Fitting a nanobody to a surface of mixed polarity

A surface that mixes nonpolar and charged side chains poses a chemical problem: a binder must cover the greasy parts without stripping water from charges it cannot pair. Our target, ABC-three component system middle component 5 from Rhodobacterales, presents such a surface across helices and loops.

Target sequence: MIGRLWFAQLDIYDCMRRMACLMSLRPDGFFRERLYILDFYFANSPMLHHTKMKIDVRSQFRELRIPRPEKSFVTYPSARLLFHQMEPVQKDALSALLGKGLAQPVKDDPRVLTLSAEGRSLYDSKLRHHIDDHEIDLATFLIEDFGPVGEDGMRALRESTGLRRAS

Starting nanobody: QVQLQESGGGLVQPGGSLRLSCAASGRTSNIVAASWFRQAPGKEREFVAVAMWIFGITFYADSVQGRFTVSRDDAKNTVYLQMNSLKPEDTAVYYCAILLREGTNKYSVYWGQGTQVTVSA

Structure prediction before any mutation:
């Protein structure tokens, strides 16, 4: 009962924590859609087992030792449904990071979002303490192997995940 | 391994003010949020306000928005609830709650003992 009230505020906090972690590990920044999709898998890592990965990427993924969803979850909501259900929380979290000046658009391309100097300072001094080593490993995989920025923009990430969100 | 000490409750007339304090001691580096709840006799405990530890974010229940202010002193690991323009319906036992991160997706909640606030003419 009492936990439901905490869960609402926790979801936004936790999403801000995850997004700041991703931005800290990729200083070049993110398009909103890429950030949303990678944040989804950061929060729901077992769903990565249901994505299309090239052989070398899947080899890196196996090193993370993320358990498969159990078969008792046959009625588990699809990744597309869960991703759309997260949309309000992700938008609120990103709006909060931007509104507090912790994230900002990049000068040369305002569609790309990065941590500000203030956001970097907060991450390094406080938030990093709330990110464990396994989370760093997962976020690094998501950025470097699973969803790197490529010449085809968002196409590869959308194809591998089946996820999309209009910006 | 967190101990909470609440103080500041009491009897006050309608329109008056009180300031509640909740001091946390022990292992406090993992604090995610500090929150105030209240429970009137015969009613369920309800959310009042929360201060998130990291991002400087606060949230309030609609019934107290604009009248109550939650704040914190990081040096003392203390959270405050400034209650202004108090009404008889604010009468309740007020509880401090601290949310700690234990690990990946693992959180613990610690509760204070409660402090009585009574608003009566």

All structures and all effects on binding here are computed, not measured. Numbering runs sequentially along each chain, without an antibody scheme. Mutations are always in the binder, and three-letter names denote target residues unless marked otherwise. The starting design is the current lead until a variant outranks it.

The first variant changes isoleucine 54 to lysine in CDR2 and arginine 101 to threonine in CDR3. The isoleucine lies against Tyr13, Leu122, Leu127 and His130, while the arginine forms salt bridges with Asp132 and Glu135. The variant ranks far worse. No reliable pose emerges, but a charge in a nonpolar patch and lost salt bridges are both plausible causes.

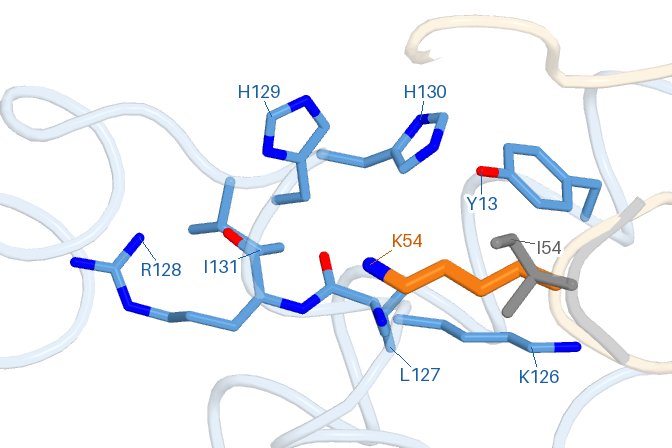
Isoleucine 54 to lysine, laid onto the earlier pose near Tyr13, Leu127 and His130, with the old side chain gray, the new one orange and target residues blue. These views use one predicted model apiece and draw its polar contacts as dashes; the text follows the consensus of the predictions, so the two can differ.

Next come serine 29 to valine, isoleucine 57 to methionine, leucine 99 to lysine and threonine 104 to glutamine. The originals respectively graze His130, touch Met16 and Lys100, cover Trp6 and Leu10, and hydrogen-bond to Asp132. The predicted effect is negative. Methionine keeps its partners, but lysine leaves Trp6 and glutamine loses the hydrogen bond, either of which may contribute.

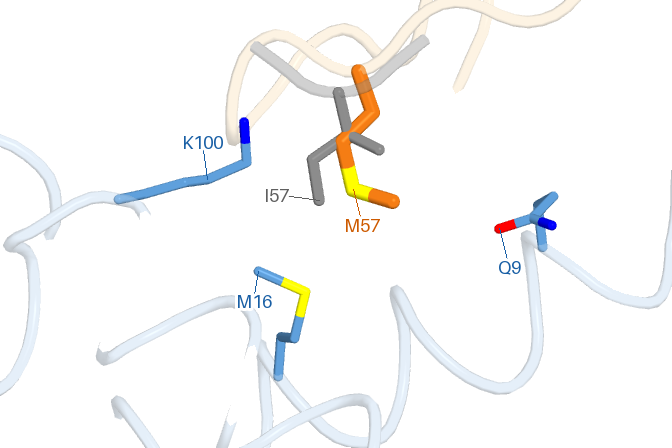
Isoleucine 57 to methionine, with Gln9, Met16 and Lys100.

Serine 35 to threonine and valine 50 to isoleucine enlarge two residues beside Trp6, the serine in firm contact and the valine scarcely so. The ranking is essentially unchanged, and the lead stays. Isoleucine now rests on Trp6 and Gln9, apparently to little effect.

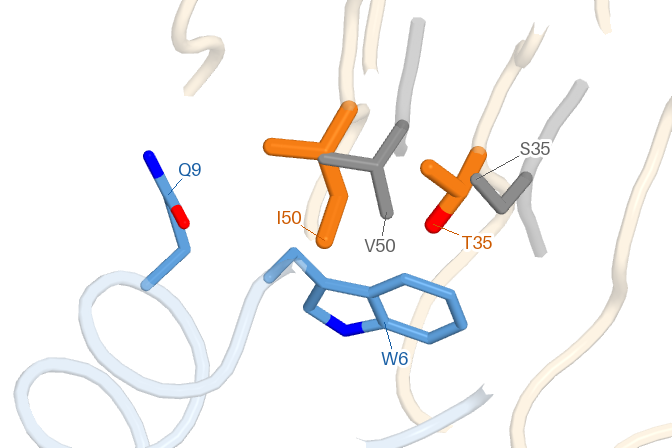
Valine 50 to isoleucine and serine 35 to threonine, beside Trp6 and Gln9.

Another variant pairs phenylalanine 55 to tyrosine with glycine 56 to threonine. This CDR2 ring sits in a pocket formed by Tyr13, Met16, Arg17, Leu97, Leu102, Leu122 and Leu127, and the glycine backbone hydrogen-bonds to Lys100. The calculation strongly disfavors the pair and cannot place the binder confidently. The hydroxyl may be costly to bury, or the loop may need glycine's flexibility.

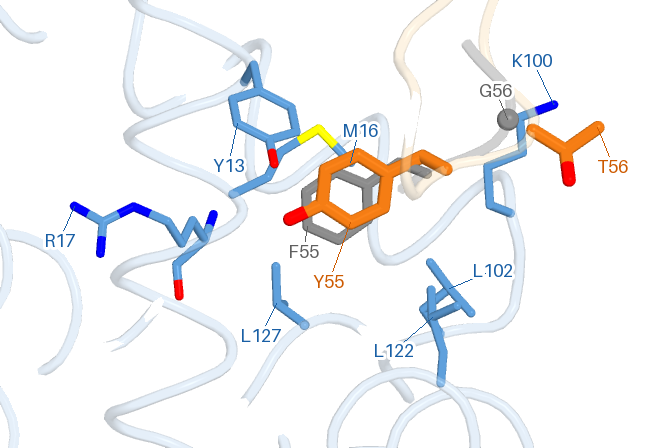
Phenylalanine 55 to tyrosine and glycine 56 to threonine, near Tyr13, Met16 and Lys100.

Isoleucine 54 to phenylalanine revisits the Leu122 and Leu127 patch, while tyrosine 107 to leucine replaces a CDR3 hydrogen-bond partner of Asp14. This variant is predicted to bind worse. The new ring trades Leu122 for Lys126, and leucine finds no steady contact, so either site could be responsible.

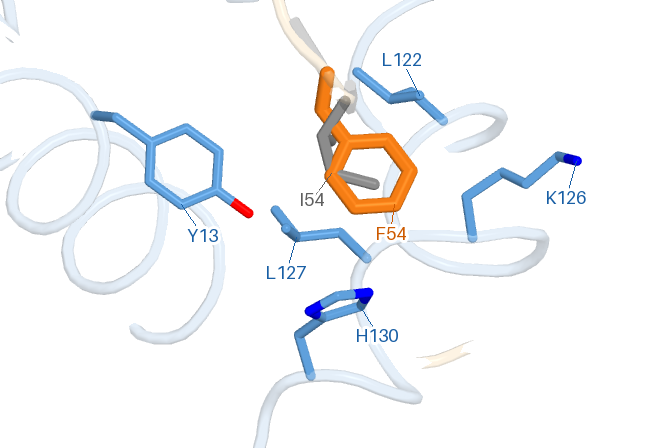
Isoleucine 54 to phenylalanine, among Tyr13, Leu122, Lys126, Leu127 and His130.

Now consider isoleucine 57 to leucine, leucine 99 to isoleucine, arginine 101 to tryptophan and threonine 104 to serine. The first touches Met16 and Lys100, the second Trp6 and Leu10, and the last two Asp132, with the arginine also close to Arg17. The variant ranks better and becomes the current lead, carrying all four mutations forward.

Tryptophan lies against His130 and Ile131, position 99 exchanges Trp6 for Phe7, position 57 keeps its partners, and serine bonds to Asp132 through its backbone. Aromatic packing and relief of repulsion from Arg17 may outweigh the lost salt bridges, though no mutation is tested alone.

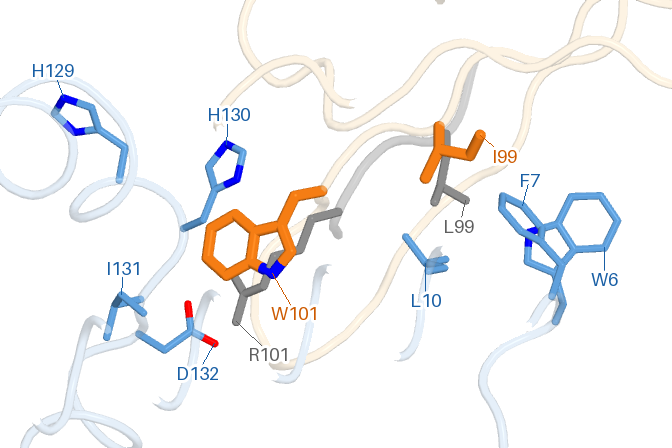
Arginine 101 to tryptophan and leucine 99 to isoleucine, with Phe7, Leu10, His130 and Ile131.

The next variant takes valine 50 to serine, phenylalanine 55 to tryptophan, phenylalanine 59 to tyrosine and tryptophan 101 to serine. In order, these touch Phe7 and Gln9, the pocket, Gln9 and Ile12, and His130 and Ile131. The set is predicted to impair binding. The larger ring retains the pocket contacts and serine 50 hydrogen-bonds to Gln9, but position 59 loses Ile12 and position 101 only grazes His130. Lost packing may outweigh the polar gains.

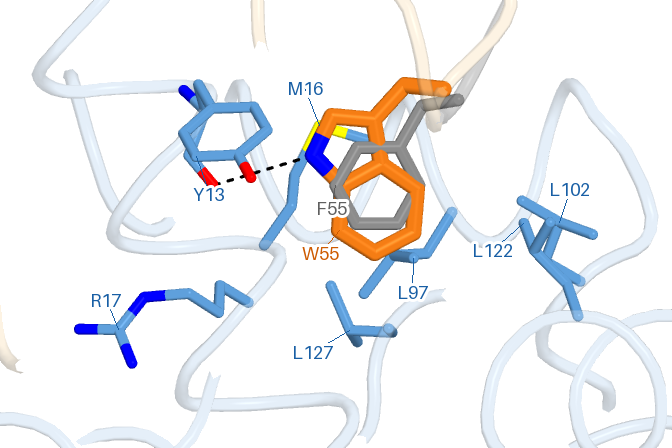
Phenylalanine 55 to tryptophan, among Tyr13, Met16, Arg17 and nearby leucines.

Glycine 103 to leucine and serine 104 to asparagine both concern Asp132, which the glycine brushes and the serine backbone bonds to. The predicted effect is neutral, and neither is kept. Both contacts persist, as might be expected if they depend little on side chains, and a new bond from binder Asn105 to Glu135 brings no evident benefit.

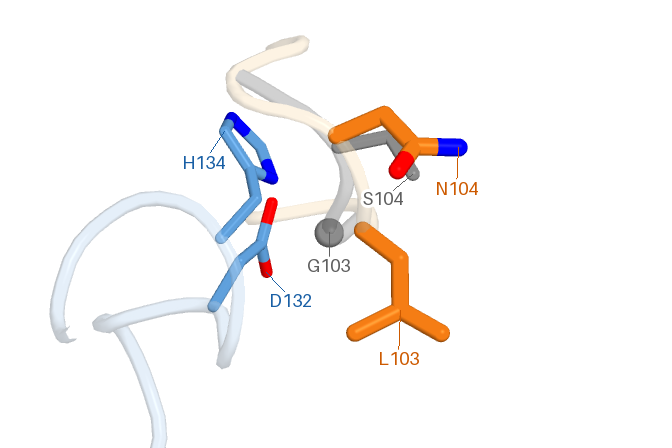
Serine 104 to asparagine and glycine 103 to leucine, near Asp132 and His134.

Back in CDR2, methionine 52 to glutamate alters a contact with Gln9 and Tyr13, and isoleucine 54 to threonine one with Tyr13, Leu122, Leu127 and His130. The calculation favors this pair, and both enter the current lead. Glutamate lies along Leu10 and Tyr13, threonine keeps the two leucines, and the backbone bond to Lys100 moves from binder Gly56 to binder Phe55. The loop may settle more comfortably, but the contacts do not clearly explain the gain.

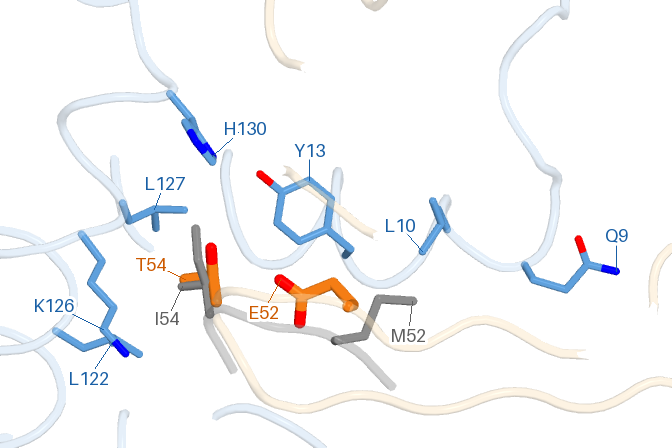
Isoleucine 54 to threonine and methionine 52 to glutamate, with Leu10, Tyr13, Leu122 and Leu127.

Alanine 33 to leucine enlarges a CDR1 residue touching Leu10, while leucine 100 to valine trims one with no steady target contact. The variant ranks worse. Neither position changes partners, so the cause is unclear; crowding or altered loop support is possible.

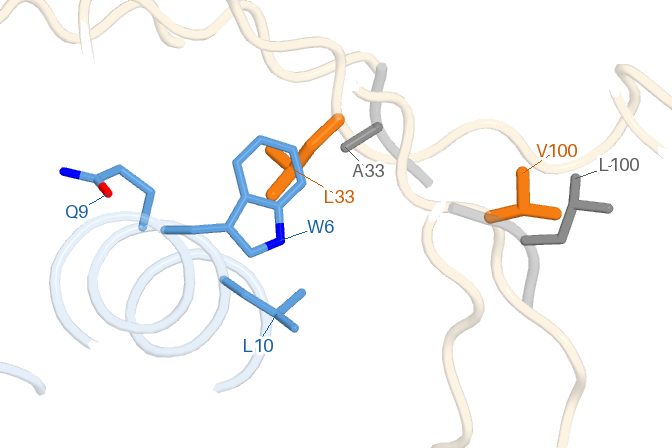
Alanine 33 to leucine and leucine 100 to valine, with Trp6, Gln9 and Leu10.

Glutamate 52 to leucine and threonine 54 to isoleucine come with asparagine 105 to glycine and lysine 106 to arginine. The first two cover Leu10, Tyr13, Leu122 and Leu127, the asparagine hydrogen-bonds to Arg17, and the lysine has no steady partner. Predicted binding is about the same, so the lead stands. Isoleucine adds Lys126 and His130, perhaps offsetting the contacts lost with Leu10 and Arg17.

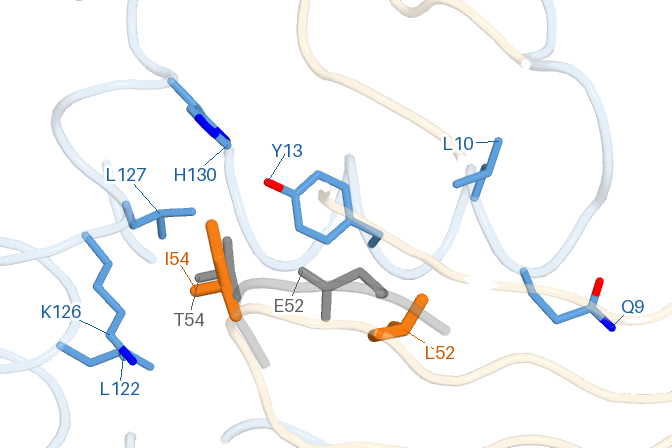
Threonine 54 to isoleucine and glutamate 52 to leucine, near Tyr13, Lys126, Leu127 and His130.

Phenylalanine 55 to aspartate and tyrosine 107 to leucine replace the pocket ring and a ring contacting Trp6 and Asp14. The predicted effect is strongly negative, with no dependable pose. Burying a carboxylate among leucines is probably expensive, and losing the tyrosine may add to the cost.

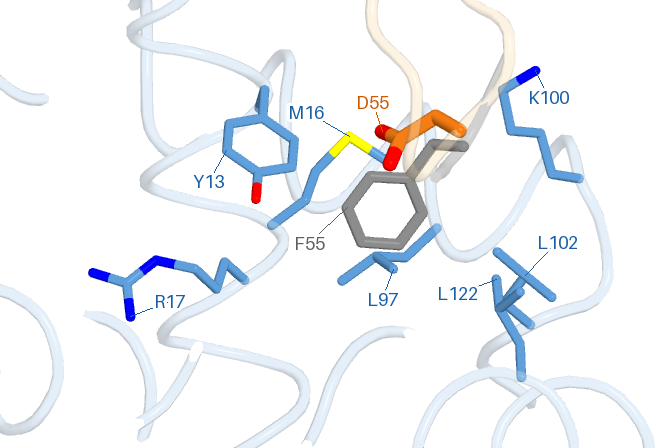
Phenylalanine 55 to aspartate, laid onto the earlier pose near Tyr13, Met16 and Leu102.

A further variant combines asparagine 30 to threonine, threonine 54 to methionine, phenylalanine 55 to valine and phenylalanine 59 to serine. The originals respectively brush His130, touch Leu122 and Leu127, fill the pocket, and cover Gln9 and Ile12. It is predicted to bind far worse. The pose shifts, methionine takes over part of the pocket, valine reaches only Met16 and Lys100, and serine has no steady contact. Both ring replacements seem too small.

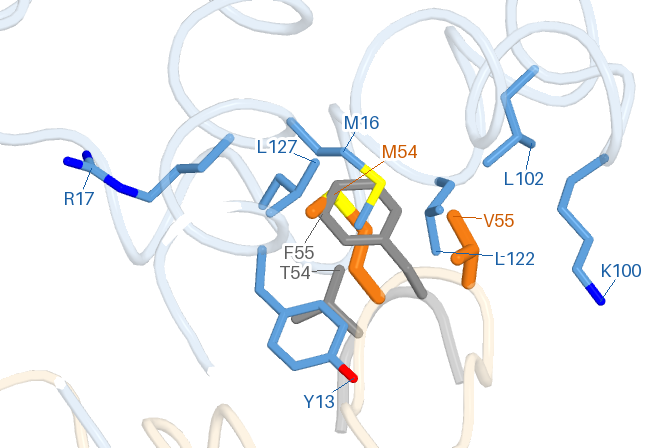
Phenylalanine 55 to valine and threonine 54 to methionine, with Tyr13, Met16, Arg17 and Lys100.

Now take glutamate 52 to methionine, phenylalanine 55 to isoleucine, tryptophan 101 to glycine and serine 104 to histidine. These contact Leu10 and Tyr13, the pocket, His130 through Asp132, and Asp132, respectively. The variant ranks far worse. In a shifted pose, histidine still bonds to Asp132, but isoleucine misses Arg17 and Leu102 and glycine hardly reaches His130. Removing two aromatic anchors is the likely explanation.

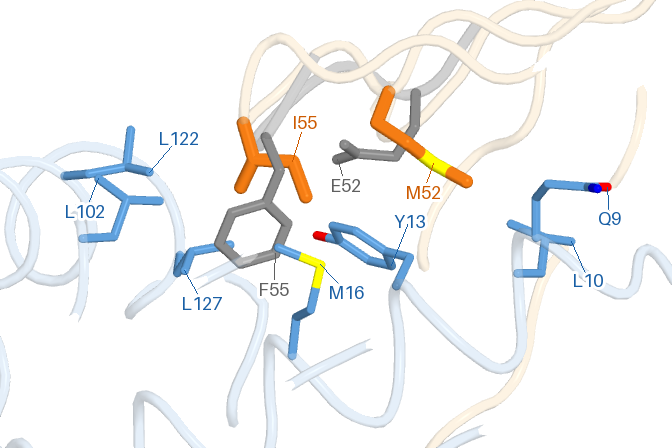
Phenylalanine 55 to isoleucine and glutamate 52 to methionine, near Gln9, Tyr13, Met16 and Leu122.

Alanine 33 to proline, leucine 57 to valine, glycine 103 to alanine and asparagine 105 to tyrosine span all three CDRs. The old residues touch Leu10, rest on Tyr13 and Met16, graze Asp132 and bond to Arg17, respectively. The combination is heavily disfavored by the calculation. Without a trustworthy pose, backbone strain from proline or crowding by tyrosine remains conjecture.

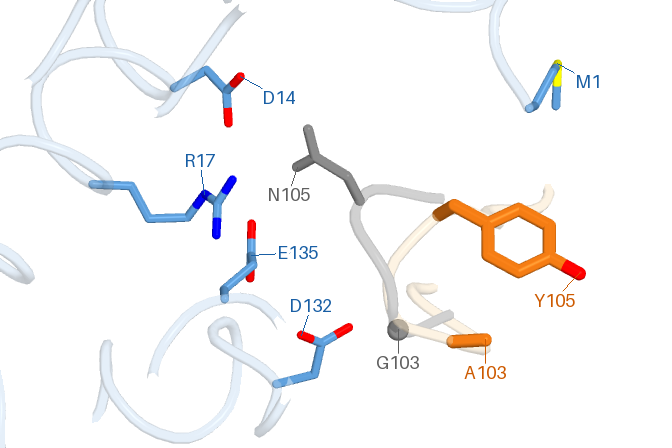
Asparagine 105 to tyrosine and glycine 103 to alanine, laid onto the earlier pose near Arg17, Asp132 and Glu135.

Phenylalanine 55 to methionine and phenylalanine 59 to leucine keep nonpolar side chains in the pocket and at the Gln9 and Ile12 contact. The pair is predicted to impair binding greatly. Methionine retains most pocket partners but loses Arg17, and leucine loses Ile12. This suggests that ring shape matters beyond hydrophobicity at one or both positions.

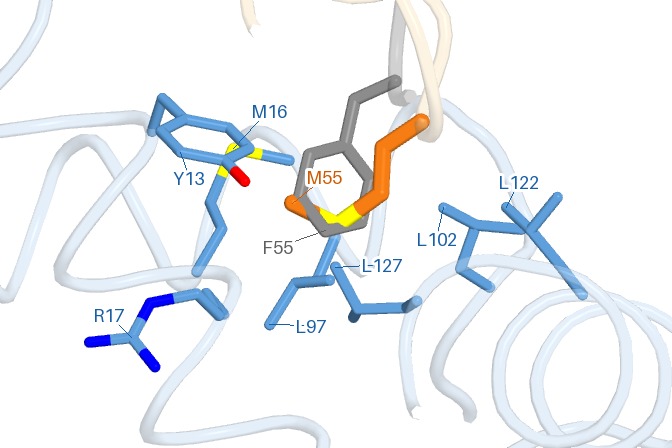
Phenylalanine 55 to methionine, among Tyr13, Met16, Arg17 and nearby leucines.

The best design overall carries binder residues Glu52, Thr54, Leu57, Ile99, Trp101 and Ser104. It ranks far better than the start, and its predicted interface is moderately confident.

Final sequence: QVQLQESGGGLVQPGGSLRLSCAASGRTSNIVAASWFRQAPGKEREFVAVAEWTFGLTFYADSVQGRFTVSRDDAKNTVYLQMNSLKPEDTAVYYCAIILWEGSNKYSVYWGQGTQVTVSA

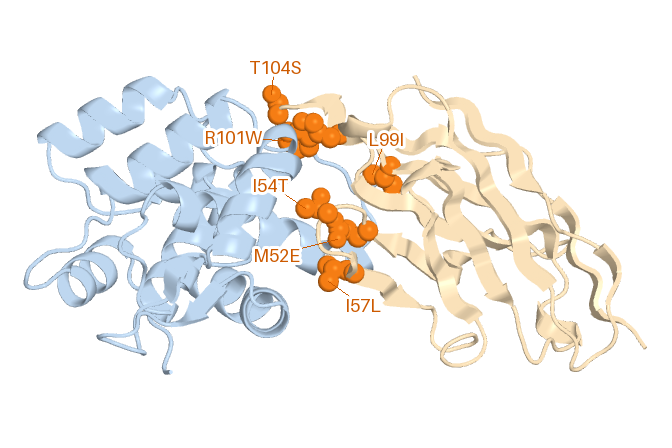
The final complex, with the target pale blue, the binder pale orange and side chains that differ from the start as orange spheres.

What does this target want? The predictions favor phenylalanine at binder position 55, in the pocket between Tyr13, Met16 and the leucines. Every variant replacing it ranks lower, although each also carries other mutations. They favor further binder aromatics around it: Phe59 on target Gln9 and Ile12, Trp101 on target His130 and Ile131, and Tyr107 bonded to target Asp14.

The best-ranked design supports these rings with aliphatic side chains at 57 and 99, a small residue at 33, and a polar residue at 104 whose backbone reaches Asp132. Glutamate 52 and threonine 54 are favored as a pair, though nonpolar residues there can rank similarly in another combination. The predictions argue against charged residues at 54, 55 or 99, against shrinking the aromatic anchors, and against assuming that an added contact means a better design.